A nanobody against an acidic surface of an ArnR1-like protein

A surface rich in glutamate poses a problem of compensation. Carboxylates are well solvated, and a binder that covers them must replace the water they lose while also fitting the uncharged patches nearby. The site considered here spans helix, strand and loop on an ArnR1-like winged helix-turn-helix domain-containing protein from Archaeoglobus. All structures and changes in binding described below come from computation, not experiment.

Target sequence: MRKSRMEIIFEILKNVEDGIGAKTRLMYASNLDWRNFSRYISFLEEEGFVVCSGDSYKLTEKGKLLLQKMREVAELFSSQAALKI

Starting nanobody: QVQLQESGGGLVQPGGSLRLSCAASGSILSLRFMGWYRQAPGKQREQVATIFKRGTIYYADSVKGRFTISRDNAKNTVYLQMNSLKPEDTAVYYCNAGYRSGGGDLAYSWGQGTQVTVSS

In silico complex, binder last:
Amino acid sequence: MRKSRMEIIFEILKNVEDGIGAKTRLMYASNLDWRNFSRYISFLEEEGFVVCSGDSYKLTEKGKLLLQKMREVAELFSSQAALKI
Amino acid sequence: QVQLQESGGGLVQPGGSLRLSCAASGSILSLRFMGWYRQAPGKQREQVATIFKRGTIYYADSVKGRFTISRDNAKNTVYLQMNSLKPEDTAVYYCNAGYRSGGGDLAYSWGQGTQVTVSS
């Protein structure tokens, strides 16, 4: 069972927010091989969610907003899952 | 490929202003973003400002409110207006671009760099 593209993006953005921005460390922390990592991080950079500074990735304001919205969605599922007993 | 040519560096007193220019040529339709990095002696190259194809702009915290990035699409040129310059802004400033060619991976181009020196 594979993670969705949105789940992968969510993990990358969380790791960058947590200060794991160096390219190799970020790839490892996101459980991606180099090819998949390169595709996701390049997409995030070209769409303006991240920038690379001093060989580390950082979130833009657009990236922070995306992460915030994704957390809100995930929280709703957790709240509904708790209600399901 | 995309080639970049910077200009506009120089020596300026603290509190002064400079405007940097970077003209892009070559495969310009494939551009995704352009921006500026800087490197001071003994430090890592750091991002300064980036403007993305769709108009989103990012500034490093150290330059917010003092520097303004802008773009002239007709000339494929980005500008960095640097106001209220401080000695800490002294660095070589590099233009940078990200682009995709042939539907491939994101590629990067760098300019040659231009020296900005802020000295009393």

Residues are numbered sequentially along each chain, not by an antibody convention. The nanobody's CDR1 and CDR3 loops face the target helix bearing Ser42, Glu45 and Glu46, while CDR2 and the framework meet the stretch from Gly48 to Thr60. Each step makes one substitution in the working design, the best nanobody so far, and is judged against it.

The first step puts arginine in place of Phe33, a CDR1 residue whose ring lies against the target's Glu45 and Glu46. Predicted binding is much weaker, and the model finds no reliable placement for the nanobody. Although the new charge complements the glutamates, it apparently cannot make up for the loss of a flat, nonpolar ring.

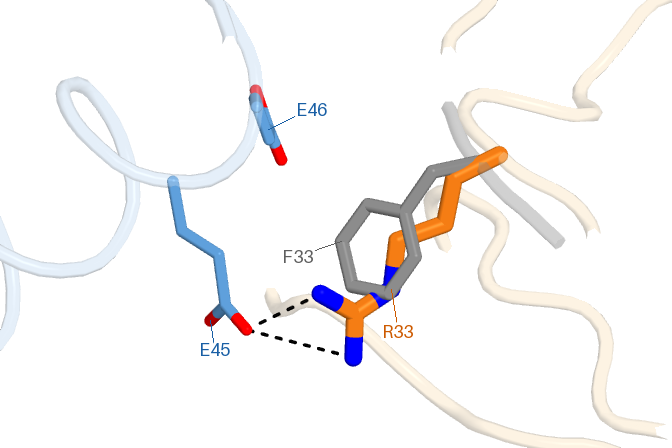
Arginine in place of Phe33 near Glu45 and Glu46, with the old side chain gray, the new one orange and target residues blue. Dashes in these pictures mark polar contacts in a single prediction; only those that persist from model to model count as bonds in the text.

Next comes lysine in place of Tyr108 in CDR3, where the tyrosine touches the target's Glu45 and hydrogen bonds to it. Predicted binding is essentially unchanged. Lysine forms a salt bridge with the same glutamate, seemingly an even exchange, and the working design keeps its tyrosine.

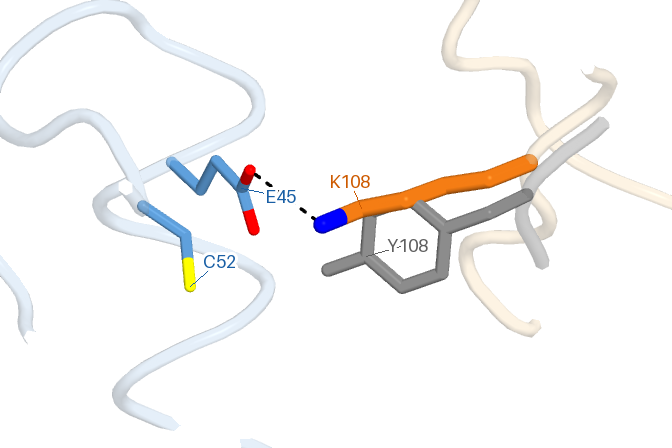
Lysine in place of Tyr108, with the target's Glu45 and Cys52.

Leucine in place of Arg100 alters a CDR3 residue that rests against the target's Glu46 and forms a salt bridge with it. The substitution is predicted to destabilize the complex severely, and no dependable binding geometry emerges. Leucine offers hydrocarbon surface but no partner for the carboxylate, which suggests that the ion pair matters.

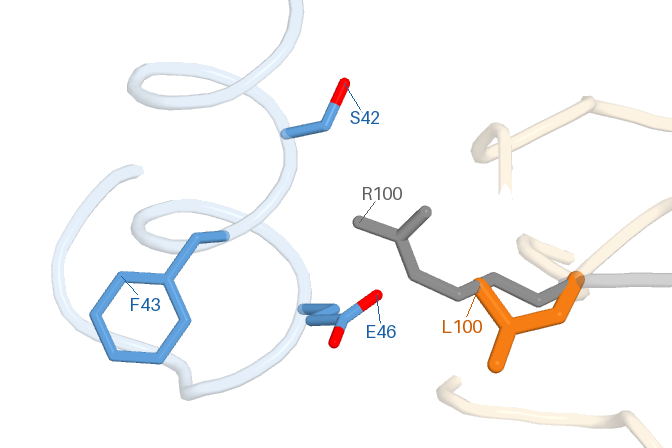
Leucine in place of Arg100, overlaid on the earlier pose, with the target's Ser42, Phe43 and Glu46.

Asparagine in place of Tyr108 changes the nanobody's hydrogen-bond donor to Glu45 of the target. This is predicted to impair binding. The new side chain makes no lasting contact with the target, probably because it is too short to reach the carboxylate as tyrosine and lysine do.

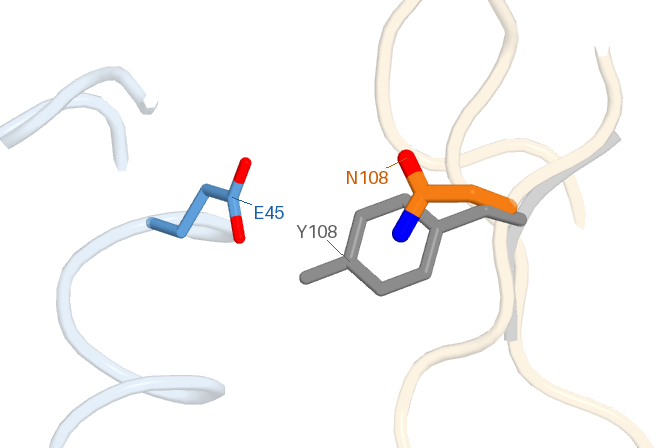
Asparagine in place of Tyr108, with the target's Glu45.

In CDR2, the following step puts asparagine in place of Phe52, whose ring covers the target's Gly48 and Val51. Predicted binding falls sharply, and the arrangement of the two proteins becomes uncertain. Glycine leaves room for a ring to approach and valine supplies a nonpolar neighbor, so a small polar amide is presumably a poor match.

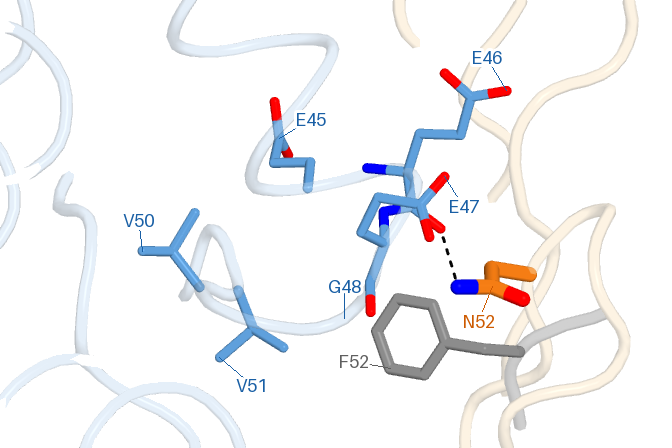
Asparagine in place of Phe52, with target residues including Glu47, Gly48 and Val51.

Tyrosine in place of Phe52 adds a hydroxyl to that same ring over Gly48 and Val51. Here too the predicted complex is greatly destabilized, with no well-defined orientation. Aromatic character alone is evidently insufficient. The hydroxyl may crowd the target or be buried without a partner, though no contacts are available to settle the matter.

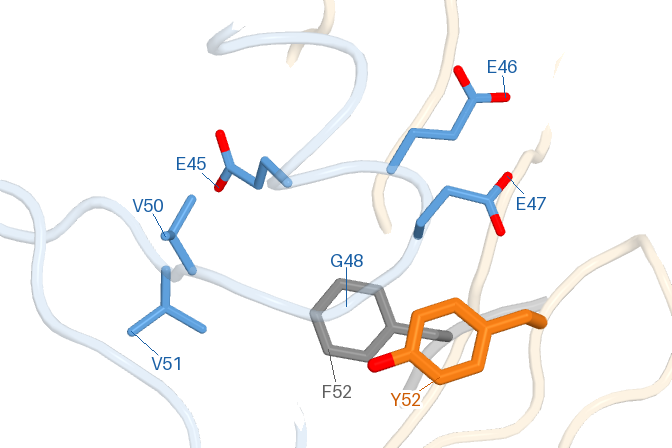
Tyrosine in place of Phe52, with target residues including Glu47, Gly48 and Val51.

Asparagine in place of Leu106 changes a CDR3 side chain that nestles against Ser42 and Glu45 on the target helix. The substitution is predicted to impair binding badly, and the nanobody cannot be positioned with confidence. The two side chains are similar in size, so the loss of nonpolar surface is a likely cause.

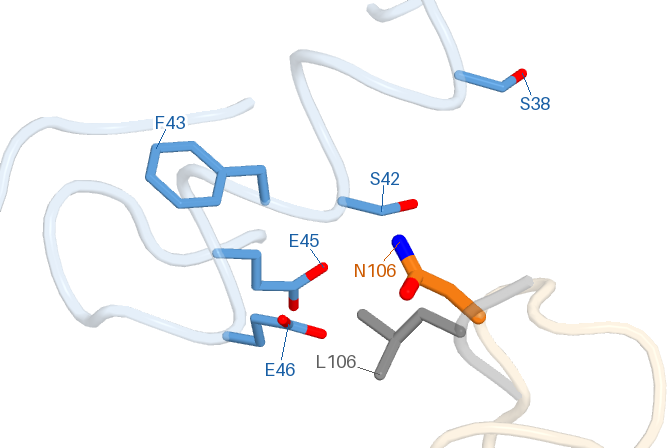
Asparagine in place of Leu106, overlaid on the earlier pose, with target residues including Ser42, Glu45 and Glu46.

Glutamate in place of Arg100 reverses the charge of the residue paired with the target's Glu46. Predicted binding is far weaker, and the docking is unresolved. Like leucine, glutamate cannot supply the salt bridge, and in the original geometry it would probably repel Glu46 as well.

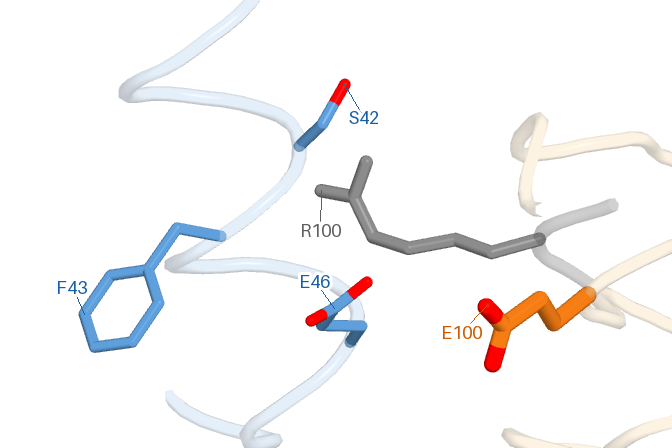
Glutamate in place of Arg100, overlaid on the earlier pose, with the target's Ser42, Phe43 and Glu46.

The next substitution is glutamate in place of Tyr108, which donates a hydrogen bond to the target's Glu45. It is predicted to destabilize the complex markedly, leaving no credible bound arrangement. Whereas asparagine merely loses the contact, glutamate brings like charges together, which may explain its greater cost.

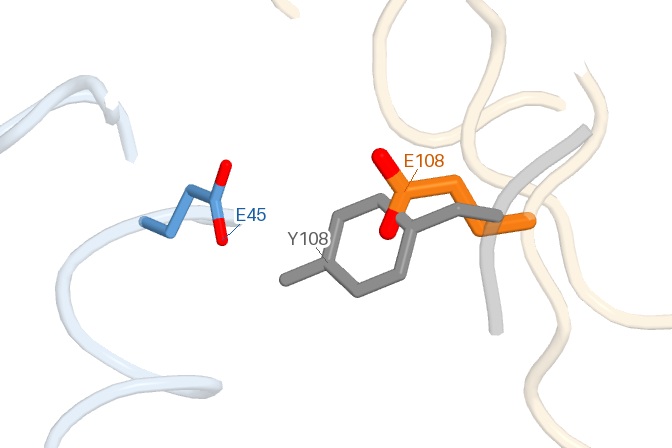
Glutamate in place of Tyr108, overlaid on the earlier pose, with the target's Glu45.

Lysine in place of Leu106 introduces a positive charge where the leucine meets the target's Ser42 and Glu45. Predicted binding is again much weaker, and the model cannot settle on a complex. Taken with the asparagine result, this suggests that the position needs a nonpolar fit, despite the acidic neighbor.

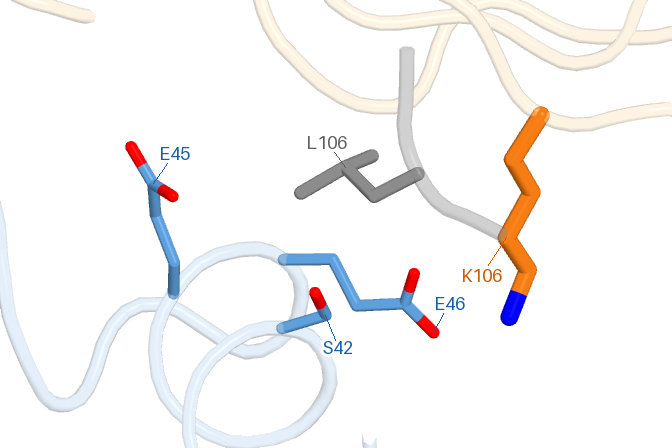
Lysine in place of Leu106, overlaid on the earlier pose, with the target's Ser42, Glu45 and Glu46.

Asparagine in place of Thr56 changes a CDR2 residue that only grazes the target's Lys62. The substitution is predicted to stabilize the complex. The amide hydrogen bonds to the backbone of the target's Gly48, probably securing the loop beside the patch that Phe52 covers, and it gives up little to do so. Asn56 enters the working design.

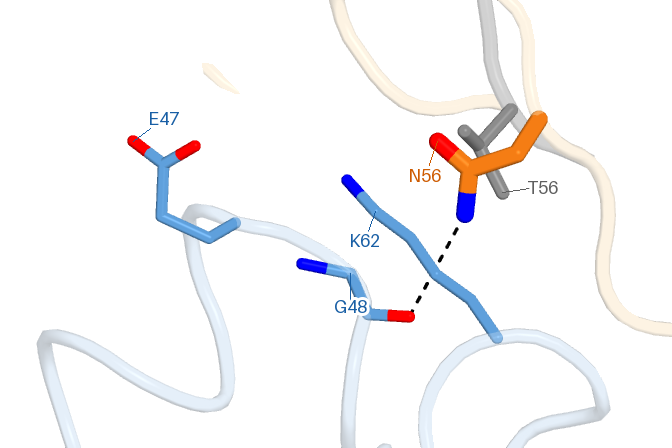
Asparagine in place of Thr56, with the target's Glu47, Gly48 and Lys62.

In this background, leucine in place of Arg32 removes a CDR1 charge that lies against the target's Glu46 and here forms a salt bridge with it. Predicted binding is far weaker. Leucine still touches Glu46, and the nanobody's Leu106 picks up contact with Glu45, but such packing apparently cannot replace the electrostatic attraction.

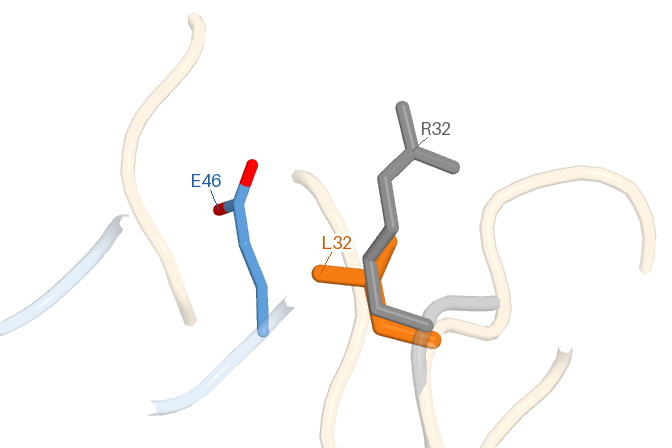
Leucine in place of Arg32, with the target's Glu46.

Tyrosine in place of Phe52 is now tested alongside Asn56, with the original ring contacting the target's Thr60 as well as Gly48 and Val51. The change is predicted to impair binding severely, and once more no trustworthy structure results. The same outcome in both backgrounds supports the inference that this site does not accommodate the hydroxyl.

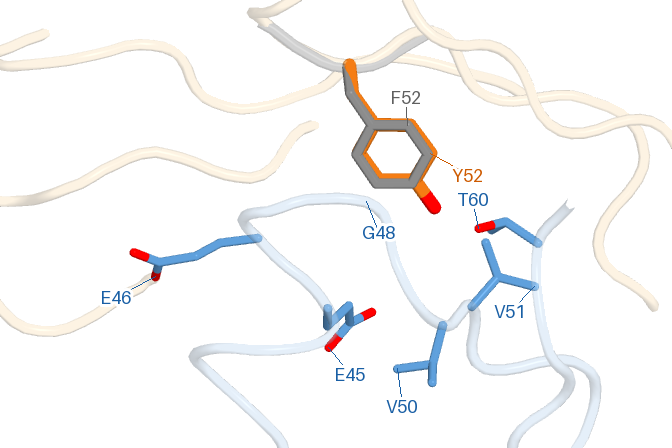
Tyrosine in place of Phe52, overlaid on the earlier pose, with target residues including Gly48, Val51 and Thr60.

Histidine in place of Phe33 sets a smaller, polar ring where phenylalanine lies across the target's Glu45 and Glu46. Predicted binding is weaker. Histidine hydrogen bonds to Glu45, and the nanobody's Leu106 gains contact with that residue, but the ring's packing against both glutamates is lost. As with arginine, a polar group seems worth less here than broad nonpolar contact.

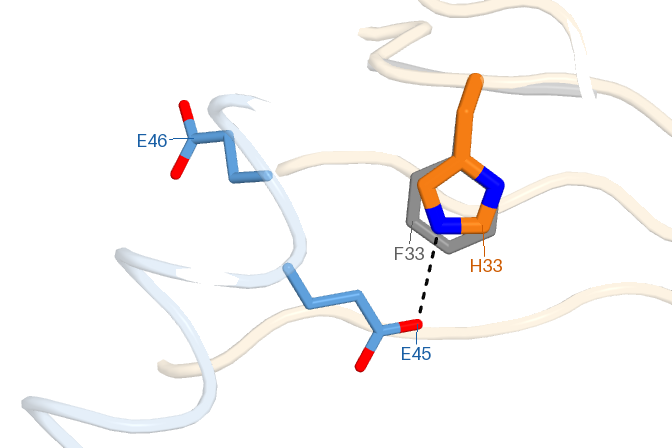
Histidine in place of Phe33, with the target's Glu45 and Glu46.

Lysine in place of Tyr108 returns, this time in the presence of Asn56, again replacing a ring that touches and hydrogen bonds to the target's Glu45. Predicted binding is stronger. Lysine forms its salt bridge with Glu45, and the nanobody's Leu106 gains contact with the same glutamate. The ion pair plausibly contributes, but it also formed when this substitution made no difference, so the contacts do not fully explain the dependence on background. The working design takes on Lys108.

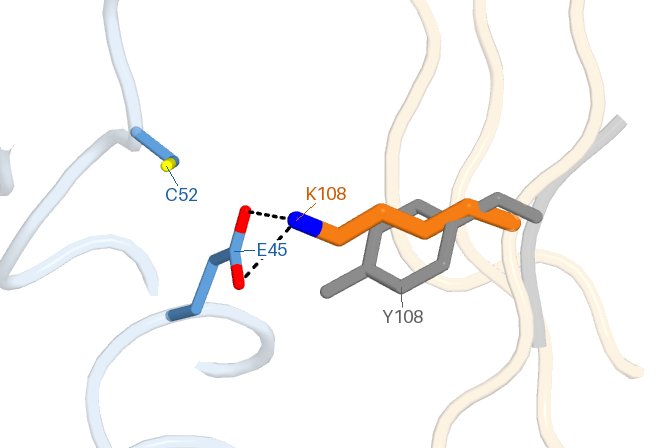
Lysine in place of Tyr108, with the target's Glu45 and Cys52.

Proline in place of Gly102 restricts the CDR3 backbone at a residue with no persistent target contact. Predicted binding stays about the same. Proline likewise makes no steady contact, and any stiffening of the loop seems to bring no net benefit. Glycine is retained.

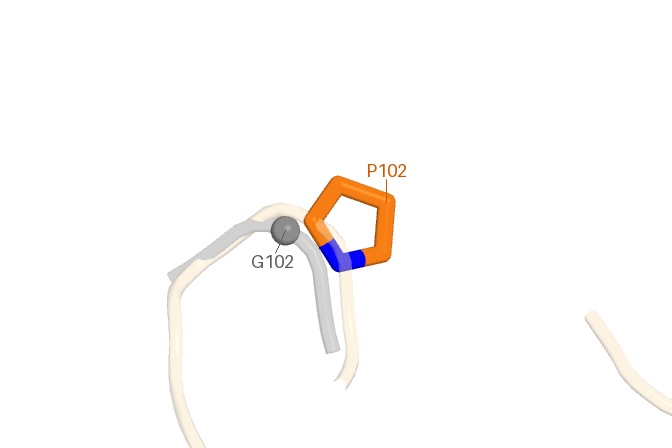
Proline in place of Gly102, with no target residue close enough to be drawn.

Valine in place of Leu106 shortens the nonpolar side chain lying against the target's Ser42 and Glu45. This is predicted to destabilize the complex greatly. Valine touches Glu46 instead, while elsewhere the nanobody's Gln47 gains contact with the target's Val51 and its Phe52 loses contact with Thr60. The interface appears to shift, suggesting that leucine's length and shape matter along with its hydrophobicity.

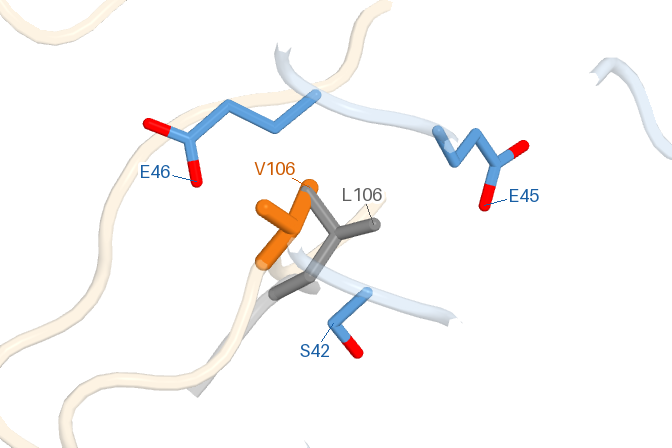
Valine in place of Leu106, with the target's Ser42, Glu45 and Glu46.

The best design overall carries asparagine in place of Thr56 and lysine in place of Tyr108. Its predicted binding is much stronger than that of the starting nanobody, although the modelled interface is only moderately certain.

Final nanobody: QVQLQESGGGLVQPGGSLRLSCAASGSILSLRFMGWYRQAPGKQREQVATIFKRGNIYYADSVKGRFTISRDNAKNTVYLQMNSLKPEDTAVYYCNAGYRSGGGDLAKSWGQGTQVTVSS

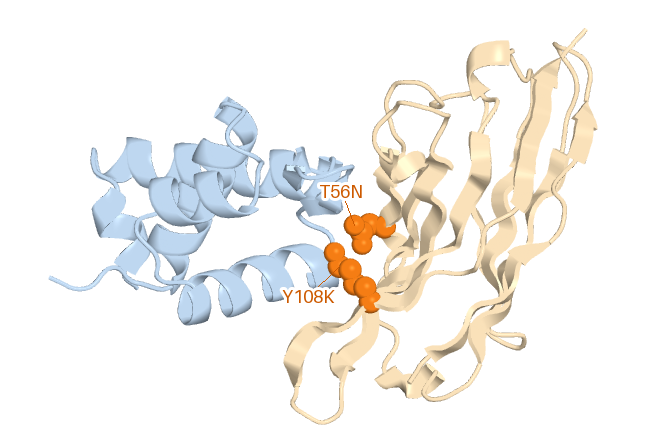
The final complex, with the target pale blue, the nanobody pale orange and the side chains that differ from the start as orange spheres.

The final model also contains contacts that no step tests. The nanobody's Arg45 and Gln47 hydrogen bond through their backbones to the target's Gly54 and Ser53, and its Tyr58 lies against Val51 and Thr60. Its Arg54 and Lys64 form salt bridges with the target's Glu47 and Glu61, respectively.

For this target, the predictions favor positive charge at particular positions, combined with closely fitted nonpolar side chains. The target's Glu46 is best served by arginines at binder positions 32 and 100, and Glu45 by a long donor at 108, preferably lysine when Asn56 is present. Phe33 and Leu106 provide nonpolar contact along that helix. Phe52 covers the target's Gly48, Val51 and Thr60, while Asn56 bonds to the Gly48 backbone. The predictions disfavor acidic side chains facing the glutamates, loss of either arginine, shorter residues at 106 or 108, and polar or charged replacements at 33, 52 and 106, even one as small as an added hydroxyl on Phe52.